# Designing an antibody Fv against gacD

Target, Rho GTPase-activating protein gacD from Dictyostelium discoideum: APFSSATLSFINIFKIITALKKTNAIETEGLFRVNGNAESVRSLWLMLNNVQEAIPVDGNSSAHDLAGLLKLYLRESKFPLVPLELFTSPAVPATIDEARVFVEEKLPTENVRVLSYLIEYLEQVSLKSSINKMNPIGLGVCFAPNILRSVNTNPSNPQFQVHMTNIQSHCNFITLLIENRLKIF

Starting binder, with heavy (HC) and light (LC) chains each numbered sequentially: VH: EVQLVESGGGVVQPGRSLRLSCSASGFKFSDYAMSWVRQAPGKGLEWVAAISGSGDSTYYPDSVKGRFTISRDNSKNTLFLQMDSLRPEDTGVYFCARDTPYWEALDYFDYWGQGTPVTVSS VL: DIQMTQSPSSLSASVGDRVTITCRASQDISDYLAWYQQTPGKAPKLLIYAASSLQSGVPSRFSGSGSGTDYTFTISSLQPEDIATYYCQQYWSYPWTFGQGTKLQIT

A model of the two together, with the target as the first chain:
């Protein structure tokens, strides 16, 4: 796919989250749960890869497209934010202490920086759940397959397969991070 | 604008095979996961197969696993369901359903074809 | 597997009536629930996603509510064209599962 060579970087995550903040997307019902327009999301993706400045934004209709862009960026990044290969034995962290040890000792420093920044935004979204209807569990479901991916697979393909077989434990891990960010990071 | 058109249904004897096709138009086919959902006469809906947008990942419930194979040809915007070792309980209308783009985690079906009937009887 | 149980299995109502259909999941599905309408002889049509969000082009007399395991679908003022079978579907985890359906008839 034309987007498969994108490299995960803090700058690109920062650009996307800045655009979400500028549109006040946090008050949008179903943010990250409601699909954006796929053509619009791909247009934004092309702008992200070819534009040196901020992502252009306007209006509430772009909130779902920007949300889709974040998910697409995480899915298409050449190197996954959380490589599944780091969960050899034991499996996915299930407690605060296990998650803290994982981010302190297993995950590379730059990945921790990006993950911490992303989870901070997702925490902010969840704190507005009375308006946007997105609690930590719902956000975990939306983000788990795009955050947790295998290094050894094509970025455009295998996350769907892994998600289908491990959805609950992966969703629980992201939920744990959102609910306990300050204790883990 | 989004259109899904199924074909290939028919009447077959138990143990035989059928291959269903679904022609898609009005959207970028390769971006979307796709599913087959069936409905036995007078009964409810049952999901029977899903395939990722790239075609590399496939999923089945236990009721059809090992007998049905979902596939797609993204160059022709076509979804397929190969149904082998058919049984009378496989009788029903088979719908092609558009799932979500591959970057979305959640799978509900926003567009459906009109369905193609399959009857398995001696 | 997440089982979805609809109630009632069938009902009859008059034009103008308020109609309510419930859907219970065997575990918490966090509002990842869709409602479909299937008119006789036709394909299902998505009405509601995310438990309460109306799909584009769907009349406002249709609504969804609920949370956790218990969800409700409502037609505020029944119209003749609403004769159909209604299905809920969870999309929390595979396998995707539907309720058994609720057949709605007009008296």
């Amino acid at each position: 796919a034309p987007f498969s060579s994108a490299t995960l970087s803090f700058i690109n995550i920062f650009k996307i989250i800045t655009a979400l903040k500028k549109t006040n997307a946090i008050e949008t019902e179903g943010l990250f749960r409601v699909n954006g327009n796929a053509e619009s999301v791909r247009s934004l993706w092309l702008m992200l890869n070819n534009v040196q400045e901020a992502i252009p934004v306007d209006g509430n209709s772009s909130a779902h497209d920007l949300a889709g862009l974040l998910k697409l960026y995480l899915r298409e990044s050449k190197f996954p934010l959380v490589p599944l290969e780091l969960f050899t034995s034991p499996a996915v962290p299930a407690t605060i202490d296990e998650a803290r040890v994982f981010v302190e000792e297993k995950l590379p420093t730059e990945n921790v920086r990006v993950l911490s920044y992303l989870i901070e935004y997702l925490e902010q979204v969840s704190l507005k759940s009375s308006i946007n209807k997105m609690n930590p569990i719902g956000l975990g479901v939306c983000f788990a397959p795009n955050i947790l991916r295998s290094v050894n697979t094509n970025p455009s393909n295998p996350q769907f397969q892994v998600h289908m077989t491990n959805i609950q434990s992966h969703c629980n891990f992201i939920t744990l991070l959102i609910e306990n960010r300050l204790k883990i990071f | 604008e989004v259109q899904l058109v199924e074909s290939g249904g028919g009447v077959v004897q138990p143990g035989r095979s059928l291959r269903l096709s679904c022609s898609a138009s009005g959207f970028k086919f390769s971006d979307y996961a796709m599913s087959w959902v069936r409905q036995a006469p007078g009964k409810g809906l049952e999901w029977v197969a899903a395939i990722s947008g790239s075609g590399d990942s496939t999923y089945y419930p236990d009721s059809v696993k090992g007998r049905f194979t979902i596939s797609r040809d993204n160059s022709k915007n076509t979804l397929f369901l190969q149904m082998d070792s058919l049984r009378p309980e496989d009788t029903g209308v088979y719908f092609c359903a558009r799932d979500t783009p591959y970057w979305e985690a959640l799978d509900y079906f926003d567009y459906w074809g009109q369905g193609t009937p399959v009857t398995v009887s001696s | 597997d997440i089982q979805m149980t609809q109630s009632p299995s069938s009902l009859s109502a008059s034009v103008g009536d308020r109609v309510t259909i419930t859907c219970r999941a065997s575990q918490d599905i966090s509002d990842y629930l869709a409602w479909y309408q299937q008119t006789p002889g036709k394909a299902p049509k998505l009405l509601i996603y995310a438990a309460s969000s109306l799909q584009s082009g769907v009349p406002s007399r249709f609504s969804g509510s609920g949370s956790g395991t218990d969800y409700t679908f409502t037609i505020s003022s029944l119209q003749p064209e609403d004769i159909a079978t209604y299905y809920c579907q969870q999309y929390w985890s595979y396998p995707w599962t539907f309720g058994q359906g609720t057949k709605l008839q007009i008296t």

Every structure here is a prediction, and every outcome is inferred from those structures rather than measured.

## The HC loops and LC CDR3

Problem: What happens with S to E at HC position 57, A to G at HC position 105 and A to T at LC position 34?

Solution: Predicted affinity decreases, so the start remains the running best. HC E57 in CDR2 gains a salt bridge to target R75, but HC G105 in CDR3 loses alanine's packing against target C142 and P145. LC position 34 makes no lasting contact either way. No single mutation can be blamed.

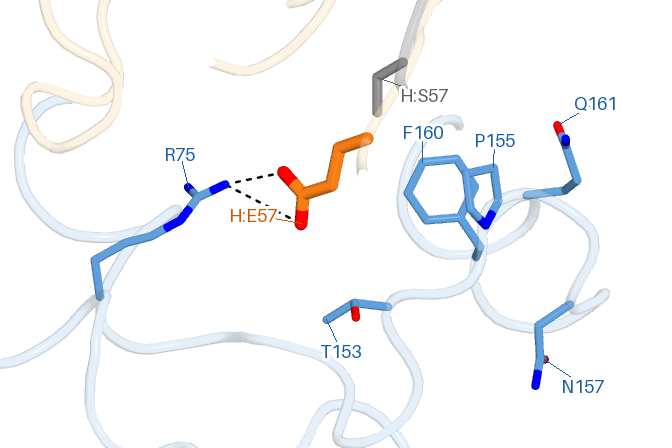
S to E at HC position 57 near target R75, N157 and F160, with the old side chain gray, the new orange and target residues blue. These views use one predicted model apiece and draw its polar contacts as dashes; the discussion ignores those that don't recur across predictions.

Problem: Does removing a hydroxyl matter, with Y to F at LC position 94?

Solution: Predicted affinity hardly changes, and the mutant is set aside. The pose shifts, and this CDR3 ring trades target M164 for F160, perhaps an even exchange of hydrophobic partners.

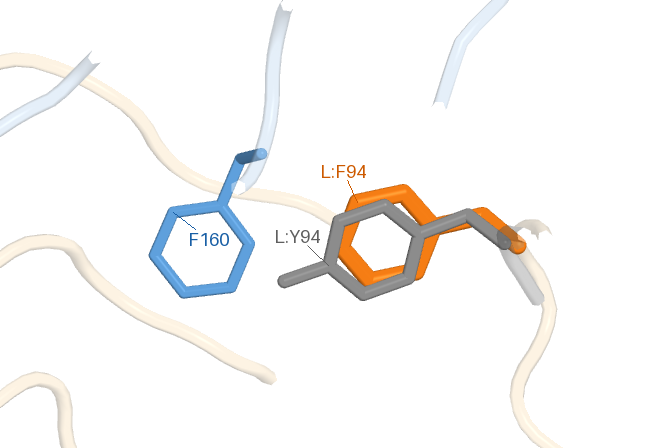
Y to F at LC position 94 near target F160, with the old binder overlaid on the new pose.

## Around target R33 and the central pocket

Problem: What about A to Y at HC position 50, A to D at LC position 50 and Y to L at LC position 94?

Solution: These mutations are expected to help, and the mutant becomes the running best. In CDR2, LC A50 only rested against target R33, whereas aspartate forms a salt bridge with it. LC position 94 moves from target M164 to I167, and HC position 50 still has no steady partner. The pose also shifts, pairing HC D56 with target R75. Matching these arginines with acids plausibly contributes, though no mutation is tested alone.

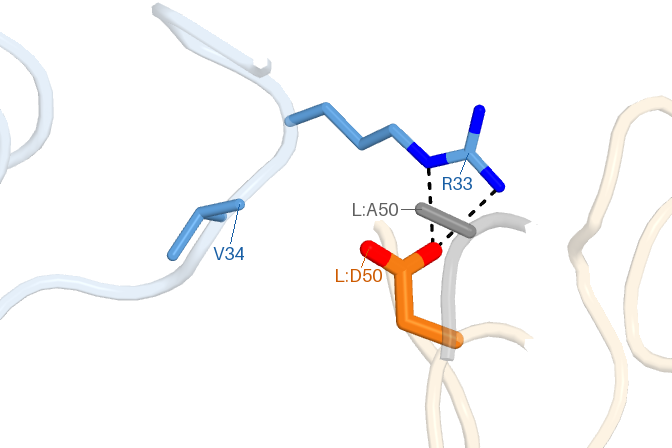
A to D at LC position 50, with target R33 and V34.

Problem: How does the binder take T to S at HC position 100, W to R at HC position 103 and Y to M at LC position 32?

Solution: Predicted affinity decreases sharply, and the running best stands. HC W103 had nestled among target A38, V41, G68, K71 and L72, and LC Y32 against target R33 and V141, while HC T100 only grazed target N35. The mutant cannot be placed reliably, so its contacts are unknown. Likely causes are the lost aromatic rings and a positive charge ill suited to a largely nonpolar pocket beside a lysine.

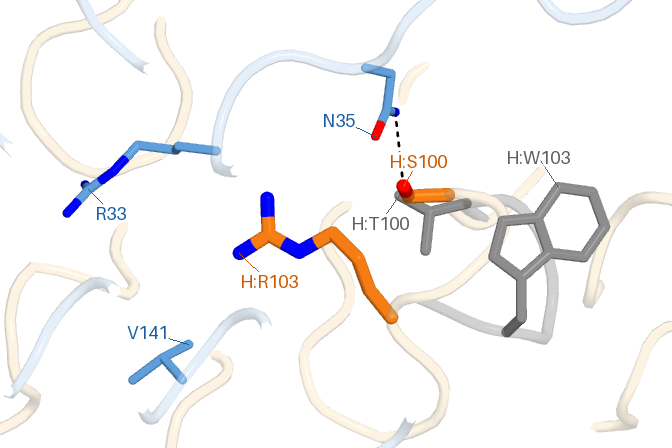
W to R at HC position 103 and T to S at HC position 100, with target R33, N35 and V141 and the old binder overlaid on the new pose.

Problem: What follows from S to R at LC position 53 and L to Y at LC position 94?

Solution: Predicted affinity increases slightly, and both mutations are kept. Where serine had no steady contact, the longer LC R53 forms a salt bridge with target E29 and lies against V34. The restored LC Y94 gives up leucine's contact with target I167, so the arginine seems the likelier contributor.

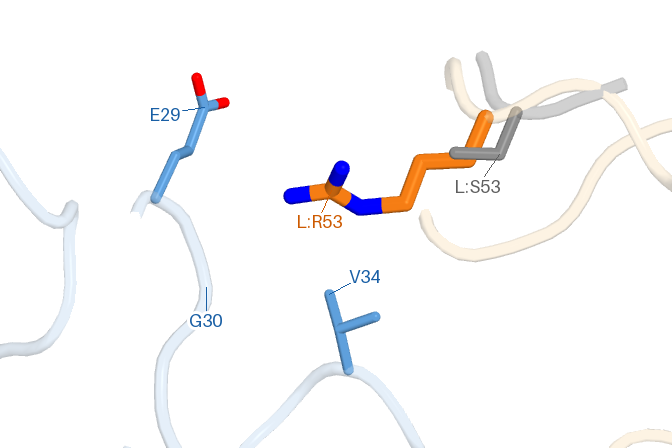
S to R at LC position 53, with target E29, G30 and V34.

## The target's C142 helix and R42 edge

Problem: Suppose we combine S to I at HC position 57, A to G at HC position 105 and D to S at HC position 107?

Solution: Little change is expected, and none is carried forward. HC I57 reaches target V162, while HC G105 loosens the contact with target C142. HC position 107 has no steady partner before or after. HC E104 gains a backbone hydrogen bond to target K71, but others to target R75 and R33 disappear, so gains and losses may cancel.

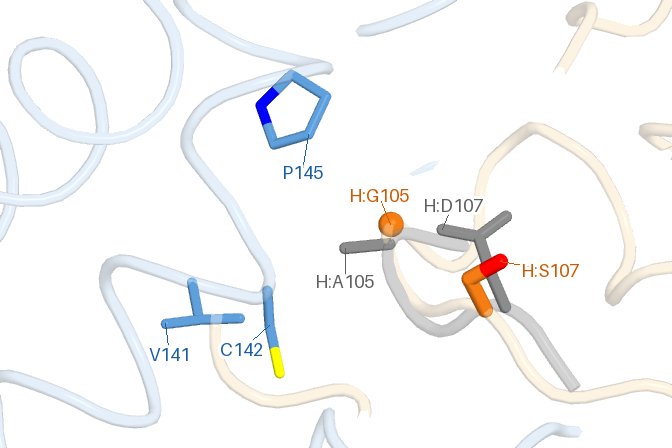
A to G at HC position 105 and D to S at HC position 107, with target V141, C142 and P145.

Problem: And with only A to G at HC position 105 and D to S at HC position 107?

Solution: Predicted affinity again holds level, leaving the running best in place. The same trade appears at target C142, K71 and R33, while the retained HC S57 hydrogen-bonds to target R75. The isoleucine apparently made little difference.

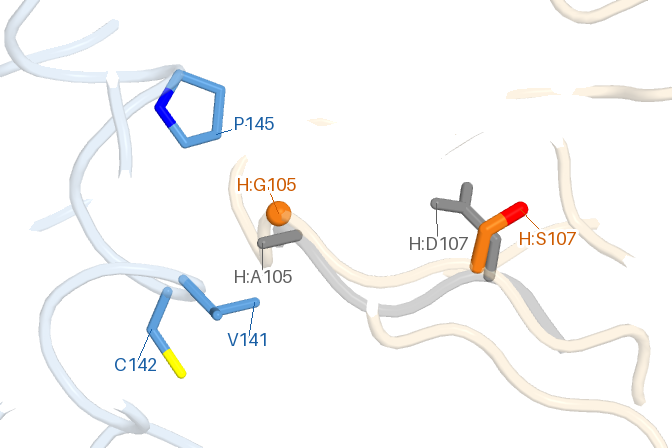
A to G at HC position 105 and D to S at HC position 107, shown with target V141, C142 and P145.

Problem: What do K to T at HC position 28 and A to T at LC position 34 do?

Solution: The pair is expected to be neutral and is not kept. HC K28 in CDR1 only brushed target R42, and neither threonine engages the target steadily. New contacts elsewhere, including HC P101 against target A38, bring no evident benefit.

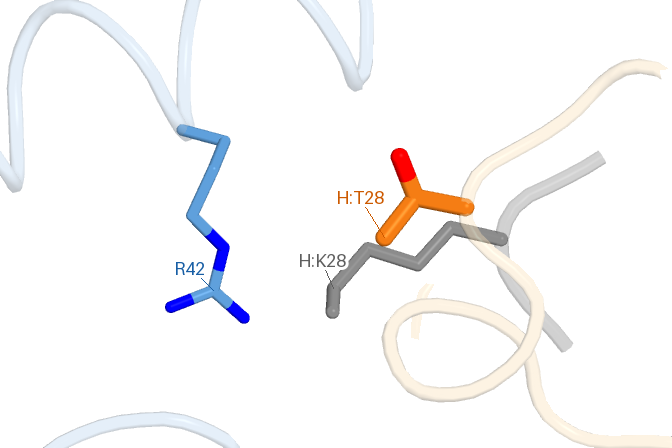
K to T at HC position 28, with target R42.

Problem: What comes of S to I at HC position 57, A to G at HC position 105, A to T at LC position 34 and D to S at LC position 50?

Solution: This set is expected to hurt and is dropped. HC I57 meets target F160, but HC G105 loses packing against target C142, and LC S50 offers target R33 a hydrogen bond in place of a salt bridge. HC Y102 and HC W103 also lose their packing against target L72 and K71, respectively. Several small losses may add up.

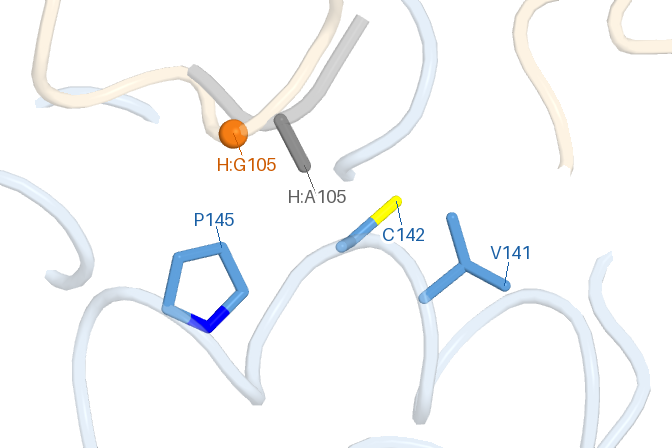
A to G at HC position 105, with target V141, C142 and P145.

Problem: What if K to T at HC position 28 joins A to G at HC position 105 and D to S at HC position 107?

Solution: A slight increase in predicted affinity makes this the running best. HC T28 removes a positive charge near target R42, HC G105 only skims target C142, and HC S107 has no lasting contact. Hydrogen bonds involving backbone form between HC E104 and target K71 and between LC Y32 and target G138, while others to target R33 vanish. These mutations appeared in neutral mutants earlier, and the contacts do not clearly explain the gain.

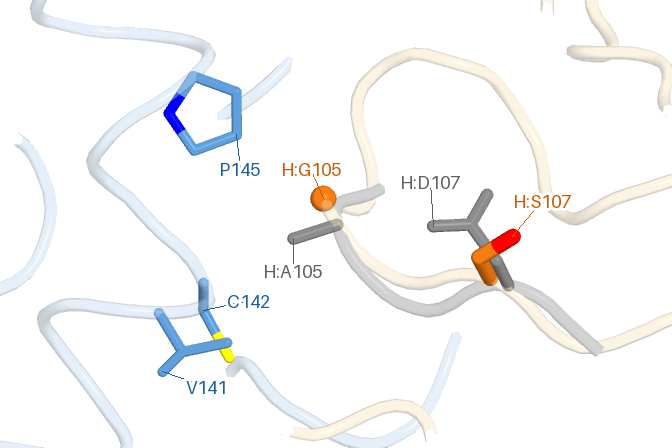
Target V141, C142 and P145 with A to G at HC position 105 and D to S at HC position 107.

## The target's arginines: R33, R75 and R42

Problem: Where do S to I at HC position 57, A to T at LC position 34 and D to S at LC position 50 lead now?

Solution: Predicted affinity stays about the same, and the running best is unchanged. HC I57 cannot make serine's hydrogen bond to target R75, and LC T34 finds no partner. LC S50 again swaps the salt bridge to target R33 for a hydrogen bond, suggesting that a neutral polar group can suffice in this background.

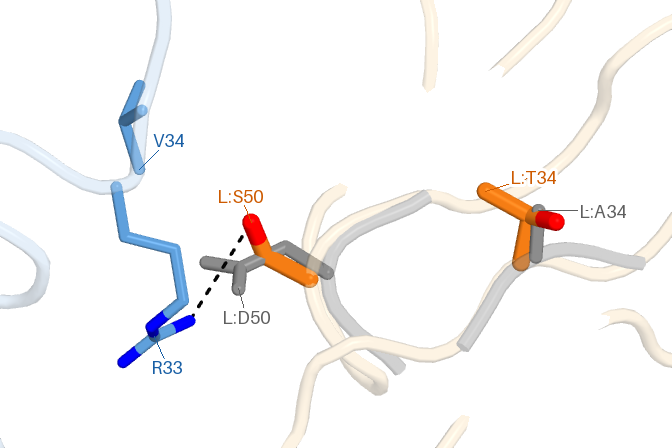
D to S at LC position 50 and A to T at LC position 34, with target R33 and V34.

Problem: What does S to I at HC position 57 do alone?

Solution: It is expected neither to help nor to hurt, so serine stays. Isoleucine exchanges the hydrogen bond to target R75 for packing against target M164, which HC Y59 loses. Hydrophobic contact seems merely to change hands.

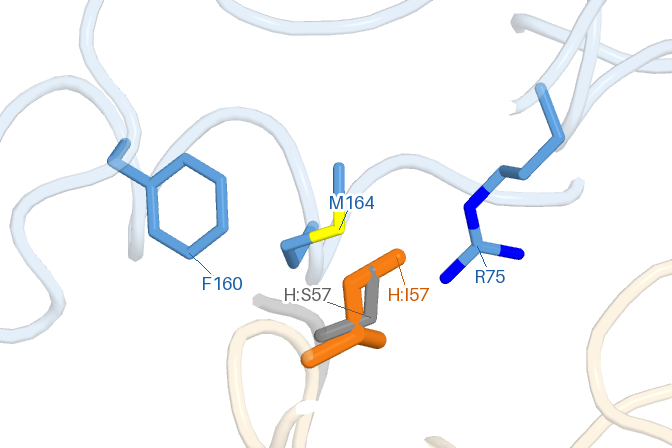
S to I at HC position 57, with target R75, F160 and M164.

Problem: How about S to E at HC position 57, A to N at LC position 34 and D to A at LC position 50?

Solution: These are expected to hurt greatly and are discarded. HC E57 forms a salt bridge with target R75, but LC A50 touches target R33 with neither a charge nor a hydrogen-bonding side chain. HC Y102 also loses its hydrogen bond to target R42. LC N34 has no steady target contact, though it could disturb the binder internally. Losing the polar partner for target R33 is one plausible cause among these.

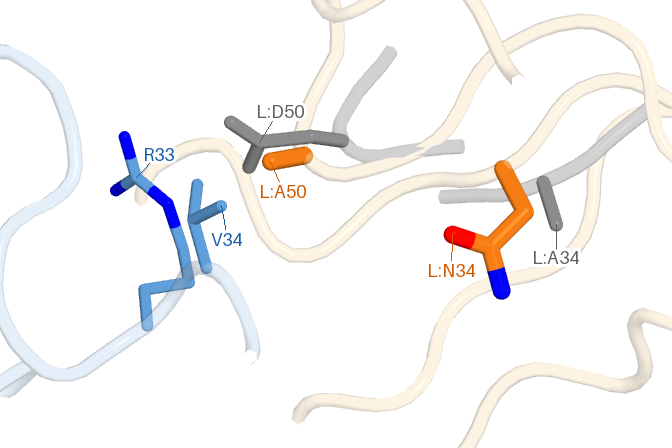
D to A at LC position 50 and A to N at LC position 34, with target R33 and V34.

Problem: In CDR1, what is the effect of D to W at HC position 31 and Y to V at HC position 32?

Solution: Predicted affinity decreases, and neither is kept. HC W31 spreads over target A38, E39 and R42 but forfeits aspartate's salt bridge to R42. HC V32 loses tyrosine's contact with target A38. The added bulk apparently does not repay these losses.

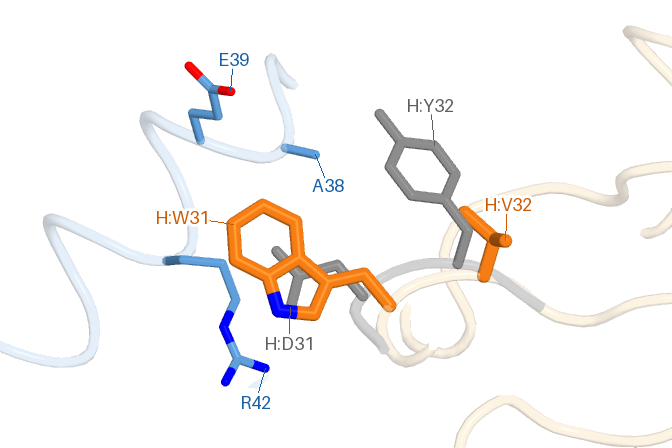
D to W at HC position 31 and Y to V at HC position 32, with target A38, E39 and R42.

## The whole interface

The overall best carries HC T28, Y50, G105 and S107 together with LC D50 and R53, and its predicted affinity is far above that of the start.

Its sequence: VH: EVQLVESGGGVVQPGRSLRLSCSASGFTFSDYAMSWVRQAPGKGLEWVAYISGSGDSTYYPDSVKGRFTISRDNSKNTLFLQMDSLRPEDTGVYFCARDTPYWEGLSYFDYWGQGTPVTVSS VL: DIQMTQSPSSLSASVGDRVTITCRASQDISDYLAWYQQTPGKAPKLLIYDASRLQSGVPSRFSGSGSGTDYTFTISSLQPEDIATYYCQQYWSYPWTFGQGTKLQIT

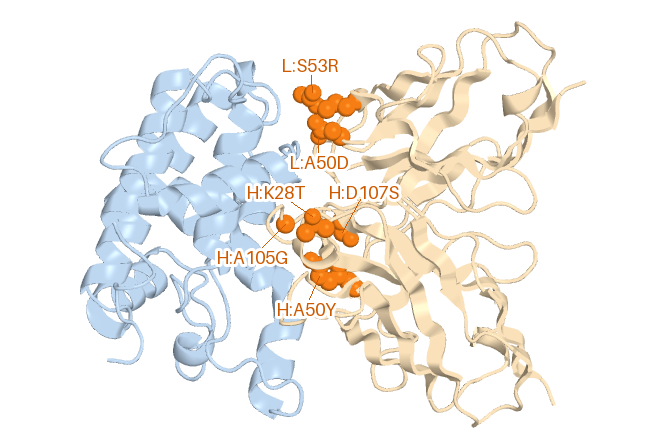
The final complex, with the target pale blue, the binder pale orange and side chains that differ from the start as orange spheres.

The predictions favor an aromatic center: HC W103 in the pocket around target V41 and L72, HC Y102 hydrogen-bonding to target R42 and E76, and LC Y32 and LC W92 along the helix bearing target V141. Around it, acids meet the target's basic residues: HC D31 with R42, HC D56 with R75, HC E104 with K71 and LC D50 with R33. At LC position 50, serine is tolerated in one combination, while a long, basic side chain at LC position 53 may add a little near target E29.

HC position 57 accepts serine or isoleucine, and LC position 94 accepts several bulky side chains. Judging from combined mutations, the predictions disfavor replacing the central aromatics, alanine at LC position 50, and trading HC D31 and HC Y32 for hydrophobic substitutes. Both mutants with HC E57 lose predicted affinity despite its salt bridge, so a new charge pair must be weighed against what the rest of the interface gives up.